A binding site made largely of β-strands poses a problem of mixed chemistry. Nonpolar side chains lie among charged and polar ones, so a binder must cover the former without stripping water from the latter and leaving them unpaired. Here the site belongs to a DUF1876 domain-containing protein from Mycobacterium, and the binder is a nanobody.

Target sequence: MTTIPDNIAPVHAPPDAIEVHDWVPRGEGLAVRVFDGTVREAAGFTIQVGGVQHENGTCRRWVGIEAAGRTVGATMEPESIRQLSAALSAAADEIEARR

Starting nanobody: QVQLVESGGGLVQPGGRLRLSCAASGFFSGFLIMQWYRQSPGTERELVAAIINPPGERDYGDSVKGRFTISRDNAKTTVYLEMNSLKPEDTATYYCSADMKNDQYWGRGTQVTVSS

Co-folded model of the target and the binder:
């Protein structure tokens, strides 16, 4: 016997989710759940794609960065991520120019 | 490692204001769903407000809409509950909660008493 009643419309996991977490209620608002996407490792950092899914299926996505098992800075949406990437690249170029 | 510490509770007269704070440490800020709950003796815990970071989506229990505001200080990883137009019915222990990776974390609570 399933533990989910058939009369509750199922919300499919986001197509990019590797893992979904339990639903969390939000008072009168739609419940939400966190989902985890891909993970990348670089230079001692862990780069985690993730987000939240609402009961109506809509999603918001962001990137989290961890180092030494701890979060580094705030989560970032694509524009902020691209700004950080550009700044890091410019810093690397500056150093290389002194060689 | 994860800690939630509430503060700002107290005794206030009806119509008064309070601001509760929840200082969070050891959290992964982008995946946090942070919430305020309250509980009076003999009742079940009631969701008061929720905030999802980012972009700071907010939701409220029906009994507090228009009177309470949840907010977040990104620099300090602190969540606030601004409570205005307080009523005796708002008397409760208020708990901060955070959800991360299927684990739910709770503070020890702070007491709010609204009485003449």
């Amino acid at each position: 016997m399933t533990t989910i009643p058939d009369n509750i419309a199922p919300v499919h996991a986001p197509p990019d989710a590797i893992e979904v977490h339990d639903w969390v209620p939000r008072g009168e608002g739609l419940a939400v759940r966190v989902f985890d996407g891909t993970v990348r490792e670089a230079a001692g950092f862990t780069i985690q794609v993730g987000g939240v899914q609402h009961e109506n299926g809509t999603c918001r996505r962001w990137v989290g960065i961890e180092a030494a098992g701890r979060t580094v800075g705030a989560t970032m949406e694509p524009e902020s991520i691209r700004q950080l990437s550009a700044a890091l690249s410019a810093a690397a170029d500056e150093i290389e120019a002194r060689r | 490692q994860v800690q939630l510490v509430e503060s700002g509770g107290g005794l206030v007269q009806p119509g008064g204001r309070l601001r509760l704070s929840c200082a969070a440490s050891g959290f992964f800020s982008g995946f946090l769903i942070m919430q305020w709950y309250r509980q009076s003796p003999g009742t079940e815990r009631e969701l008061v407000a929720a905030i999802i970071n980012p972009p700071g989506e907010r939701d409220y229990g029906d009994s507090v809409k228009g009177r309470f505001t949840i907010s977040r200080d990104n620099a300090k990883t602190t969540v606030y509950l601004e409570m205005n137009s307080l009523k005796p019915e708002d008397t409760a222990t208020y708990y901060c909660s955070a959800d991360m990776k299927n684990d739910q974390y709770w503070g020890r609570g702070t007491q709010v008493t609204v009485s003449s």

All structures and binding outcomes below are computed predictions, not measurements. Numbering runs sequentially along each chain, and residues belong to the nanobody unless identified as the target's. The starting design, which has no reliably modelled position on the target, is the first baseline.

Trial 1, Phe28Thr/Phe31Tyr, leaves predicted affinity essentially unchanged. These CDR1 replacements remove one aromatic ring and add a hydroxyl to another. Neither design docks convincingly, so there are no contacts to compare, and the baseline stays.

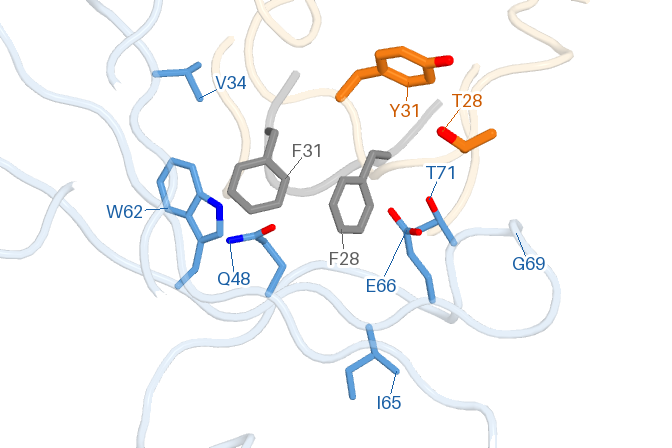
Phe28Thr/Phe31Tyr near target Val34, Trp62 and Glu66, with old side chains gray, new ones orange and target residues blue. These views use one predicted model apiece and draw its polar contacts as dashes; some don't hold up in repeat predictions, and the text doesn't count them.

Trial 2, Pro55Ile, is favored by the calculation. A credible complex emerges, with Ile55 of CDR2 resting against target Arg60 and Trp62. Its branched hydrocarbon plausibly suits the indole ring and the arginine's methylenes, although removing proline may also free the backbone. Ile55 joins the baseline.

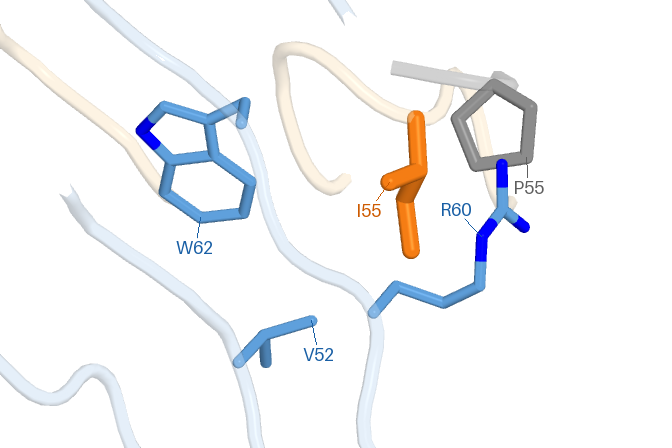
Pro55Ile beside target Val52, Arg60 and Trp62.

In trial 3, Ile55Thr/Asn102Ser, predicted affinity decreases. Threonine puts a smaller, more polar group where Ile55 meets target Arg60 and Trp62. Serine shortens Asn102 of CDR3, which lies against target His21 and Asp22 and hydrogen-bonds to the latter's backbone. Either change could explain why docking becomes uncertain.

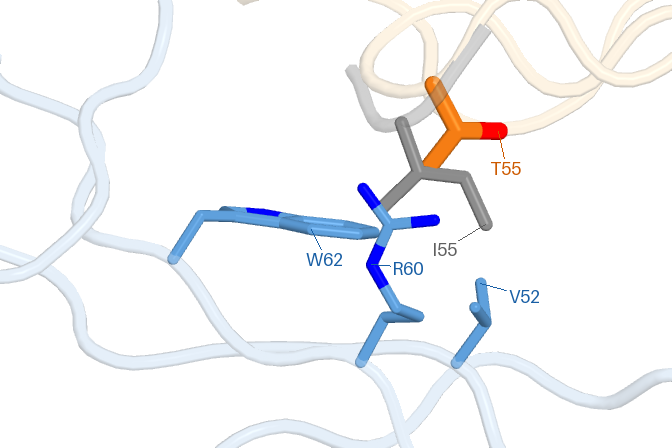
Ile55Thr with target Val52, Arg60 and Trp62.

Trial 4, Asn102Tyr, gives a poorer predicted binder with no dependable placement. A bulky phenol probably cannot reproduce the small amide's hydrogen bond to the backbone of target Asp22.

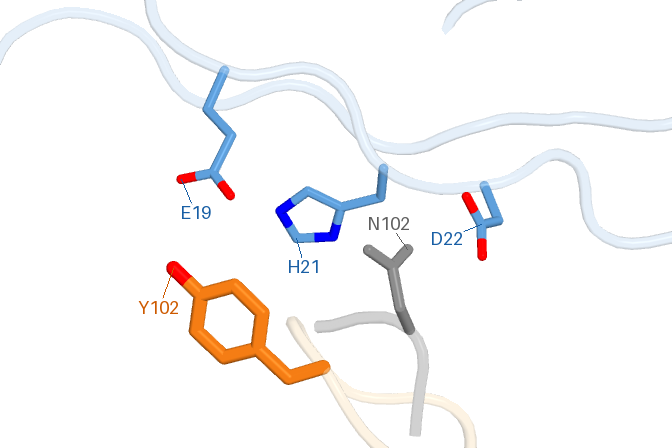
Asn102Tyr, overlaid on the baseline pose, near target Glu19, His21 and Asp22.

Trial 5, Gly30Pro/Ile52Val/Lys101Arg, is computed to be unfavorable. In the baseline, Gly30 grazes target Thr71, Ile52 sits against target Arg26, Val32 and Val52, and Lys101 meets target His21. The variant has no reliable orientation. A stiffer CDR1 or reduced packing at position 52 could contribute, but the effects cannot be separated.

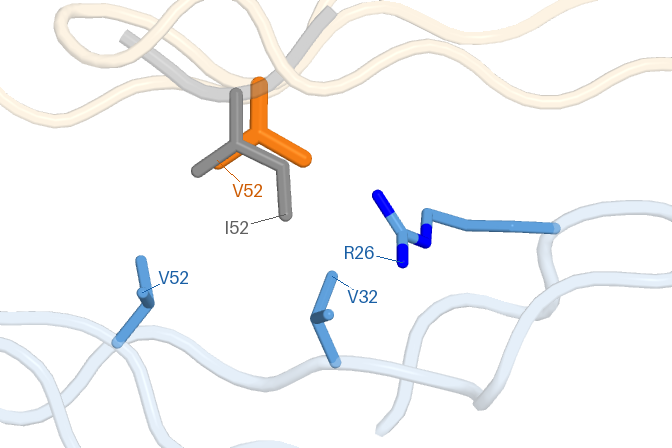
Ile52Val among target Arg26, Val32 and Val52.

Trial 6, Ser29Ile/Ile33Val/Ile52Arg, is strongly disfavored by the calculation. It trims Ile33, which covers target Val24 and Val34, and introduces a positive charge where Ile52 adjoins target Arg26. Lost nonpolar contact and charge repulsion are both plausible, though no trustworthy complex remains to inspect.

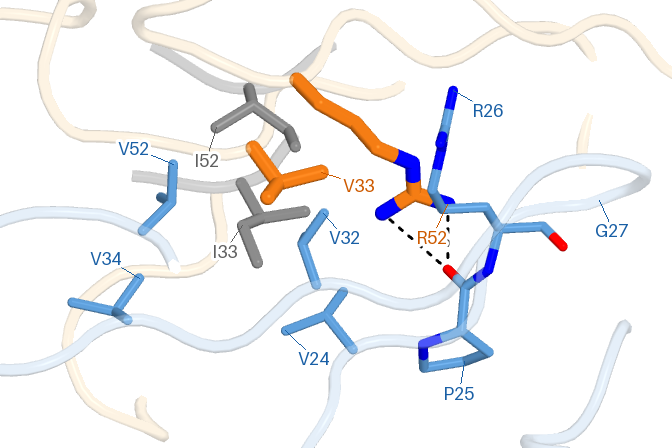
Ile33Val/Ile52Arg near target Val24, Arg26, Val32 and Val34.

With Gln35Glu, trial 7 is expected to yield a weaker binder. Gln35 only brushes target Val24 and Pro25, yet the variant no longer docks reliably. The two side chains are nearly the same shape, which suggests a cost for placing charge beside nonpolar groups or for losing the amide's hydrogen-bond donor.

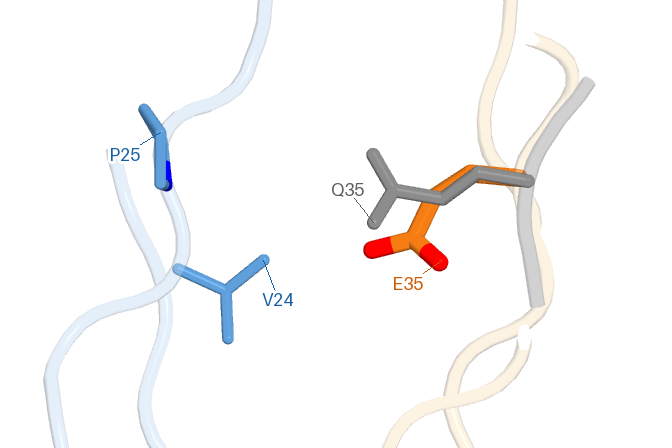
Gln35Glu next to target Val24 and Pro25.

In trial 8, Gly30Phe/Phe31Ser/Gln104Arg, predicted affinity increases. Where glycine scarcely reaches the surface, Phe30 lies against target Gly64, Glu66 and Thr71; a glycine in a strand may leave room for a ring to approach closely. Phe31 has no persistent partner, whereas Ser31 meets target Val34 and Trp62. Arg104 lightly contacts target Val24 and Pro25.

Elsewhere, Gln35 gains a hydrogen bond to the backbone of target Pro25 and Ile55 reaches target Met76, while Asn102 leaves target His21. Moving the aromatic ring along CDR1 is an attractive explanation, but it is not tested alone. All three replacements enter the baseline.

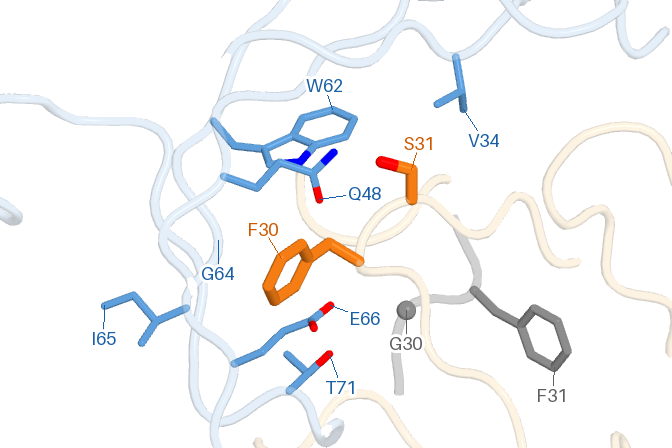
Gly30Phe/Phe31Ser with target Val34, Trp62, Gly64, Glu66 and Thr71.

Trial 9, Ser29Tyr/Phe30Arg/Asp59His, produces a much poorer predicted binder whose placement is uncertain. Ser29 has no lasting contact to lose, but the other replacements remove the ring over target Gly64 and the carboxylate beside target Arg26. Asp59 also hydrogen-bonds to the backbone of target Gly29, so both CDR1 and CDR2 may lose support.

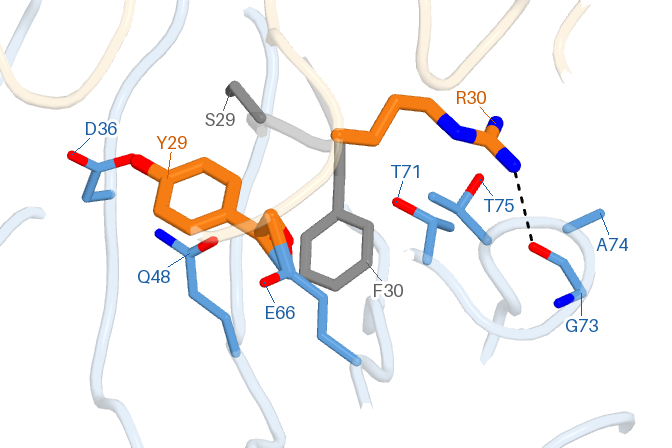
Ser29Tyr/Phe30Arg near target Asp36, Gln48, Glu66 and Thr71.

Trial 10, Ser31Asp/Asn53Ser/Glu57Ser, is computed to be highly unfavorable. Glu57 forms salt bridges with target Arg26 and Arg60 and a hydrogen bond with target His54, a network that short, neutral serine is unlikely to sustain. Asp31 brings charge to a position facing target Val34 and Trp62, while Asn53 has only a glancing contact to give up. Without a credible complex, the cause remains unresolved.

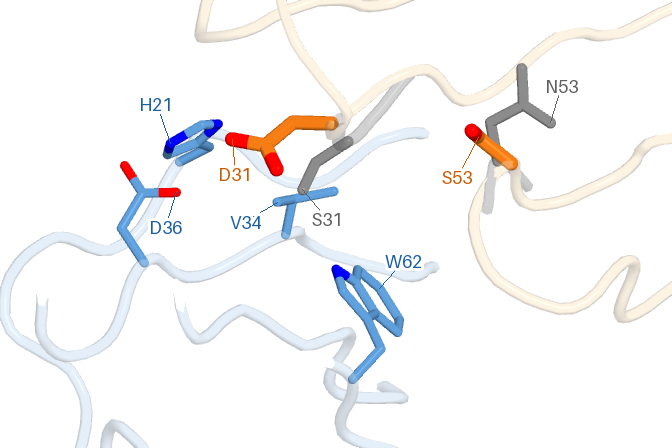
Ser31Asp/Asn53Ser near target Val34, Asp36 and Trp62.

Trial 11, Leu32Phe/Asp103Gly, gives a better predicted binder. Neither original residue contacts the target consistently; Phe32 just reaches target Val34, and Gly103 still has no partner. Direct contacts therefore explain little. The benefit may be indirect, since Ile52 now meets target Trp62, Asp59 forms a salt bridge with target Arg26, and Lys101 reaches target Glu19, although some other packing is lost. Both replacements are carried forward.

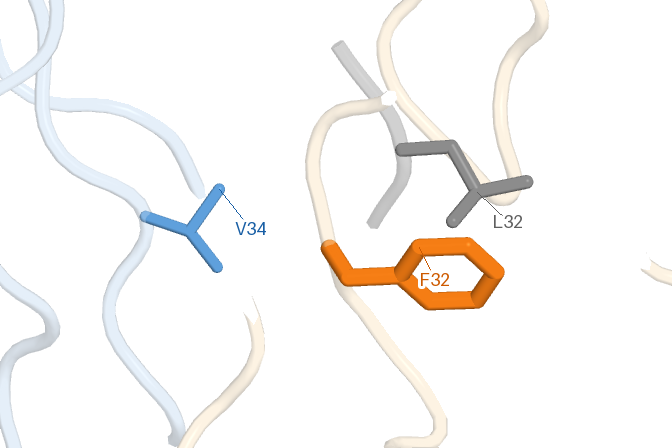
Leu32Phe beside target Val34.

Trial 12, Asp99Thr, is computed to be favorable. Asp99 of CDR3 touches target Val24 but holds its negative charge close to target Asp22. Neutral threonine fits against both residues, and Gln35 also settles onto target Val24. Relief of repulsion is the likely reason, and Thr99 becomes part of the baseline.

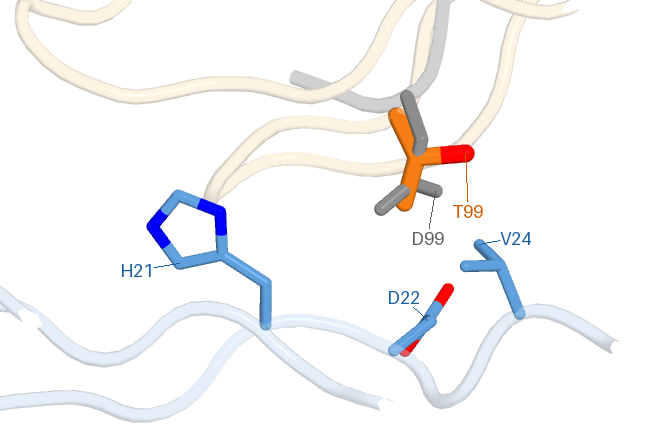
Asp99Thr with target His21, Asp22 and Val24.

In trial 13, Ser31Pro/Arg104Gln, predicted affinity decreases sharply. In this baseline, Ser31 hydrogen-bonds to target Gln48 and Trp62. Proline touches target Val34 and Trp62 but has no hydroxyl, and Gln104 gives up the arginine's faint contacts along target residues 22 to 25. The nanobody shifts, moving Phe30 off target Gln48, Gly64 and Ile65. Serine may thus help position the neighboring ring.

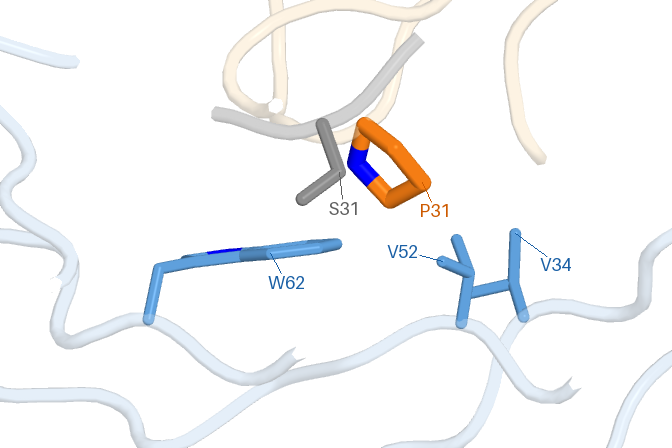
Ser31Pro near target Val34, Val52 and Trp62, with the old binder overlaid on the new pose.

Trial 14, Gln35Glu/Pro54Val/Lys101Asn, is expected to give a far weaker binder. It repeats the unfavorable glutamate of trial 7, replaces the rigid proline lying against target Trp62 and Ala74, and shortens the lysine that meets target Glu19 and His21. No reliable docking survives, and each replacement could contribute.

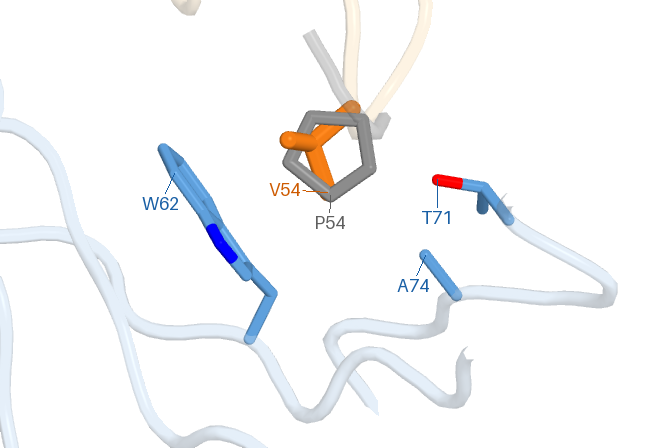
Pro54Val, overlaid on the baseline pose, near target Trp62, Thr71 and Ala74.

Trial 15, Ser29Leu, is heavily disfavored by the calculation. Serine only skims target His21 and leucine finds no steady partner, so local contacts do not account for the size of the effect. Phe30, however, trades target Gln48 and Ile65 for target Trp62 and Thr71, and Ile52 leaves target Trp62. The larger side chain may reshape CDR1.

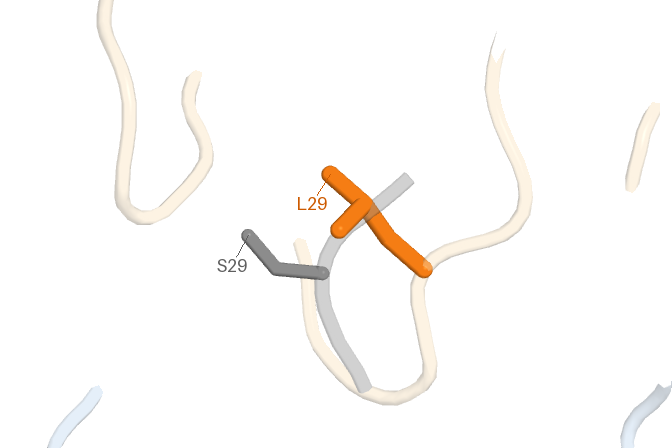
Ser29Leu, with the old binder overlaid on the new pose and no target residue close enough to draw.

Trial 16, Phe30Asn/Met100Tyr/Asn102Asp, yields a far poorer predicted binder. The broad contact of Phe30 with target Gln48, Gly64, Ile65 and Glu66 gives way to a hydrogen bond with target Thr71. Tyr100 loses methionine's light touch on target His21, Asp102 approaches the like-charged target Asp22, and the nanobody moves. The new hydrogen bond apparently cannot offset these combined changes.

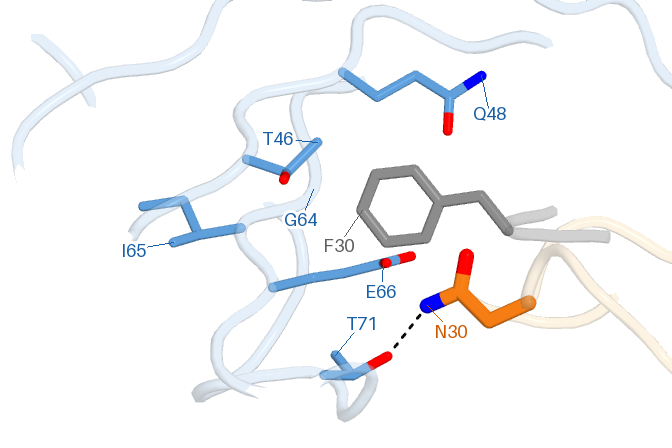
Phe30Asn among target Gln48, Gly64, Ile65, Glu66 and Thr71.

With Ser29Thr/Ile33Pro/Thr99Leu in trial 17, predicted affinity decreases greatly, and the bound orientation becomes unclear. Ile33 and Thr99 both cover target Val24 in the baseline. Proline may distort the backbone and leucine may crowd target Asp22, while position 29 has already proved sensitive.

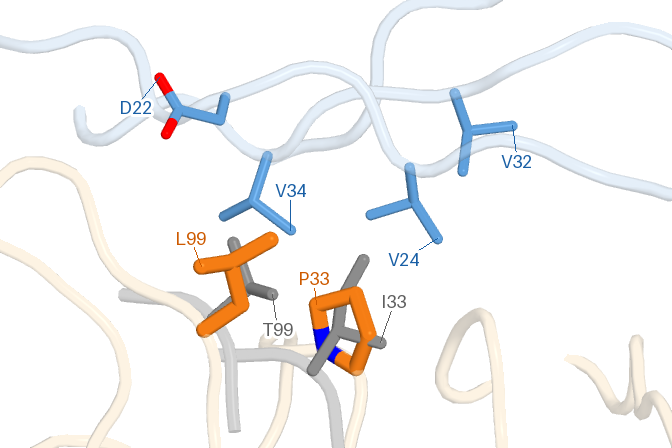
Ile33Pro/Thr99Leu near target Asp22, Val24, Val32 and Val34.

Trial 18, Ser31His/Met100Tyr, is computed to be very unfavorable. His31 still touches target Gln48 and Trp62 but lacks serine's hydrogen bonds, and Tyr100 again loses contact with target His21. The nanobody shifts, and Phe30 parts from target Gln48 and Ile65. Imidazole may be too large here, although Tyr100 could share responsibility.

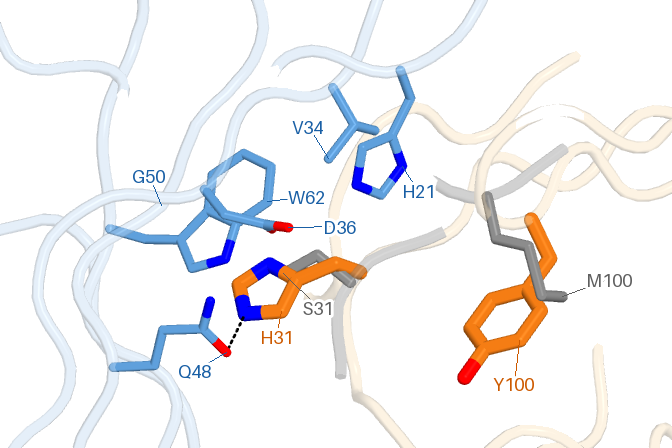
Ser31His/Met100Tyr near target His21, Val34, Gln48 and Trp62.

The best design is the baseline established in trial 12. It carries Gly30Phe/Phe31Ser/Leu32Phe/Pro55Ile/Asp99Thr/Asp103Gly/Gln104Arg, has a confidently modelled interface, and is expected to be a much stronger binder than the start.

Final nanobody: QVQLVESGGGLVQPGGRLRLSCAASGFFSFSFIMQWYRQSPGTERELVAAIINPIGERDYGDSVKGRFTISRDNAKTTVYLEMNSLKPEDTATYYCSATMKNGRYWGRGTQVTVSS

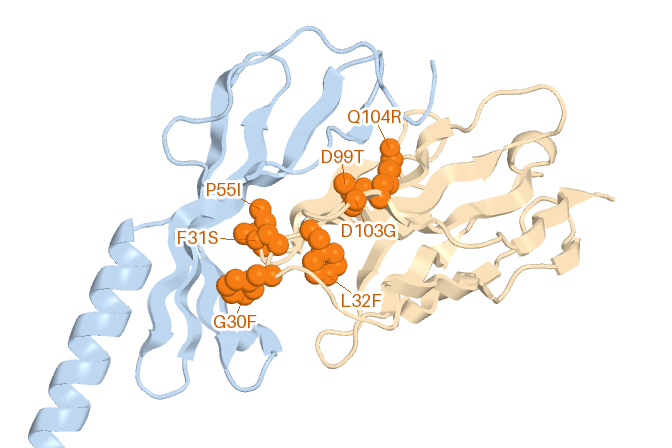
The final complex, with the target pale blue, the nanobody pale orange and side chains that differ from the start as orange spheres.

Against this target, the predictions favor nonpolar packing supported by well-placed polar groups. In CDR1, they favor an aromatic ring at position 30 over target Gly64, a small hydrogen-bonding residue at 31 for target Gln48 and Trp62, and isoleucine at 33 across target Val24 and Val34. In CDR2, nonpolar Ile52, Pro54 and Ile55 gather around target Trp62, while acidic Glu57 and Asp59 pair with target Arg60 and Arg26, respectively. Neutral Gln35 and Thr99 cover target Val24, Lys101 meets target Glu19 and His21, and framework Tyr37 and Leu47 rest on target Pro25 and Arg26.

Single replacements argue against negative charge at 35 or 99, leucine at 29, proline at 55 and tyrosine at 102. Combined replacements suggest, less firmly, avoiding polar residues at 30, bulk or charge at 31, arginine at 52, proline within CDR1, and loss of the CDR2 acids.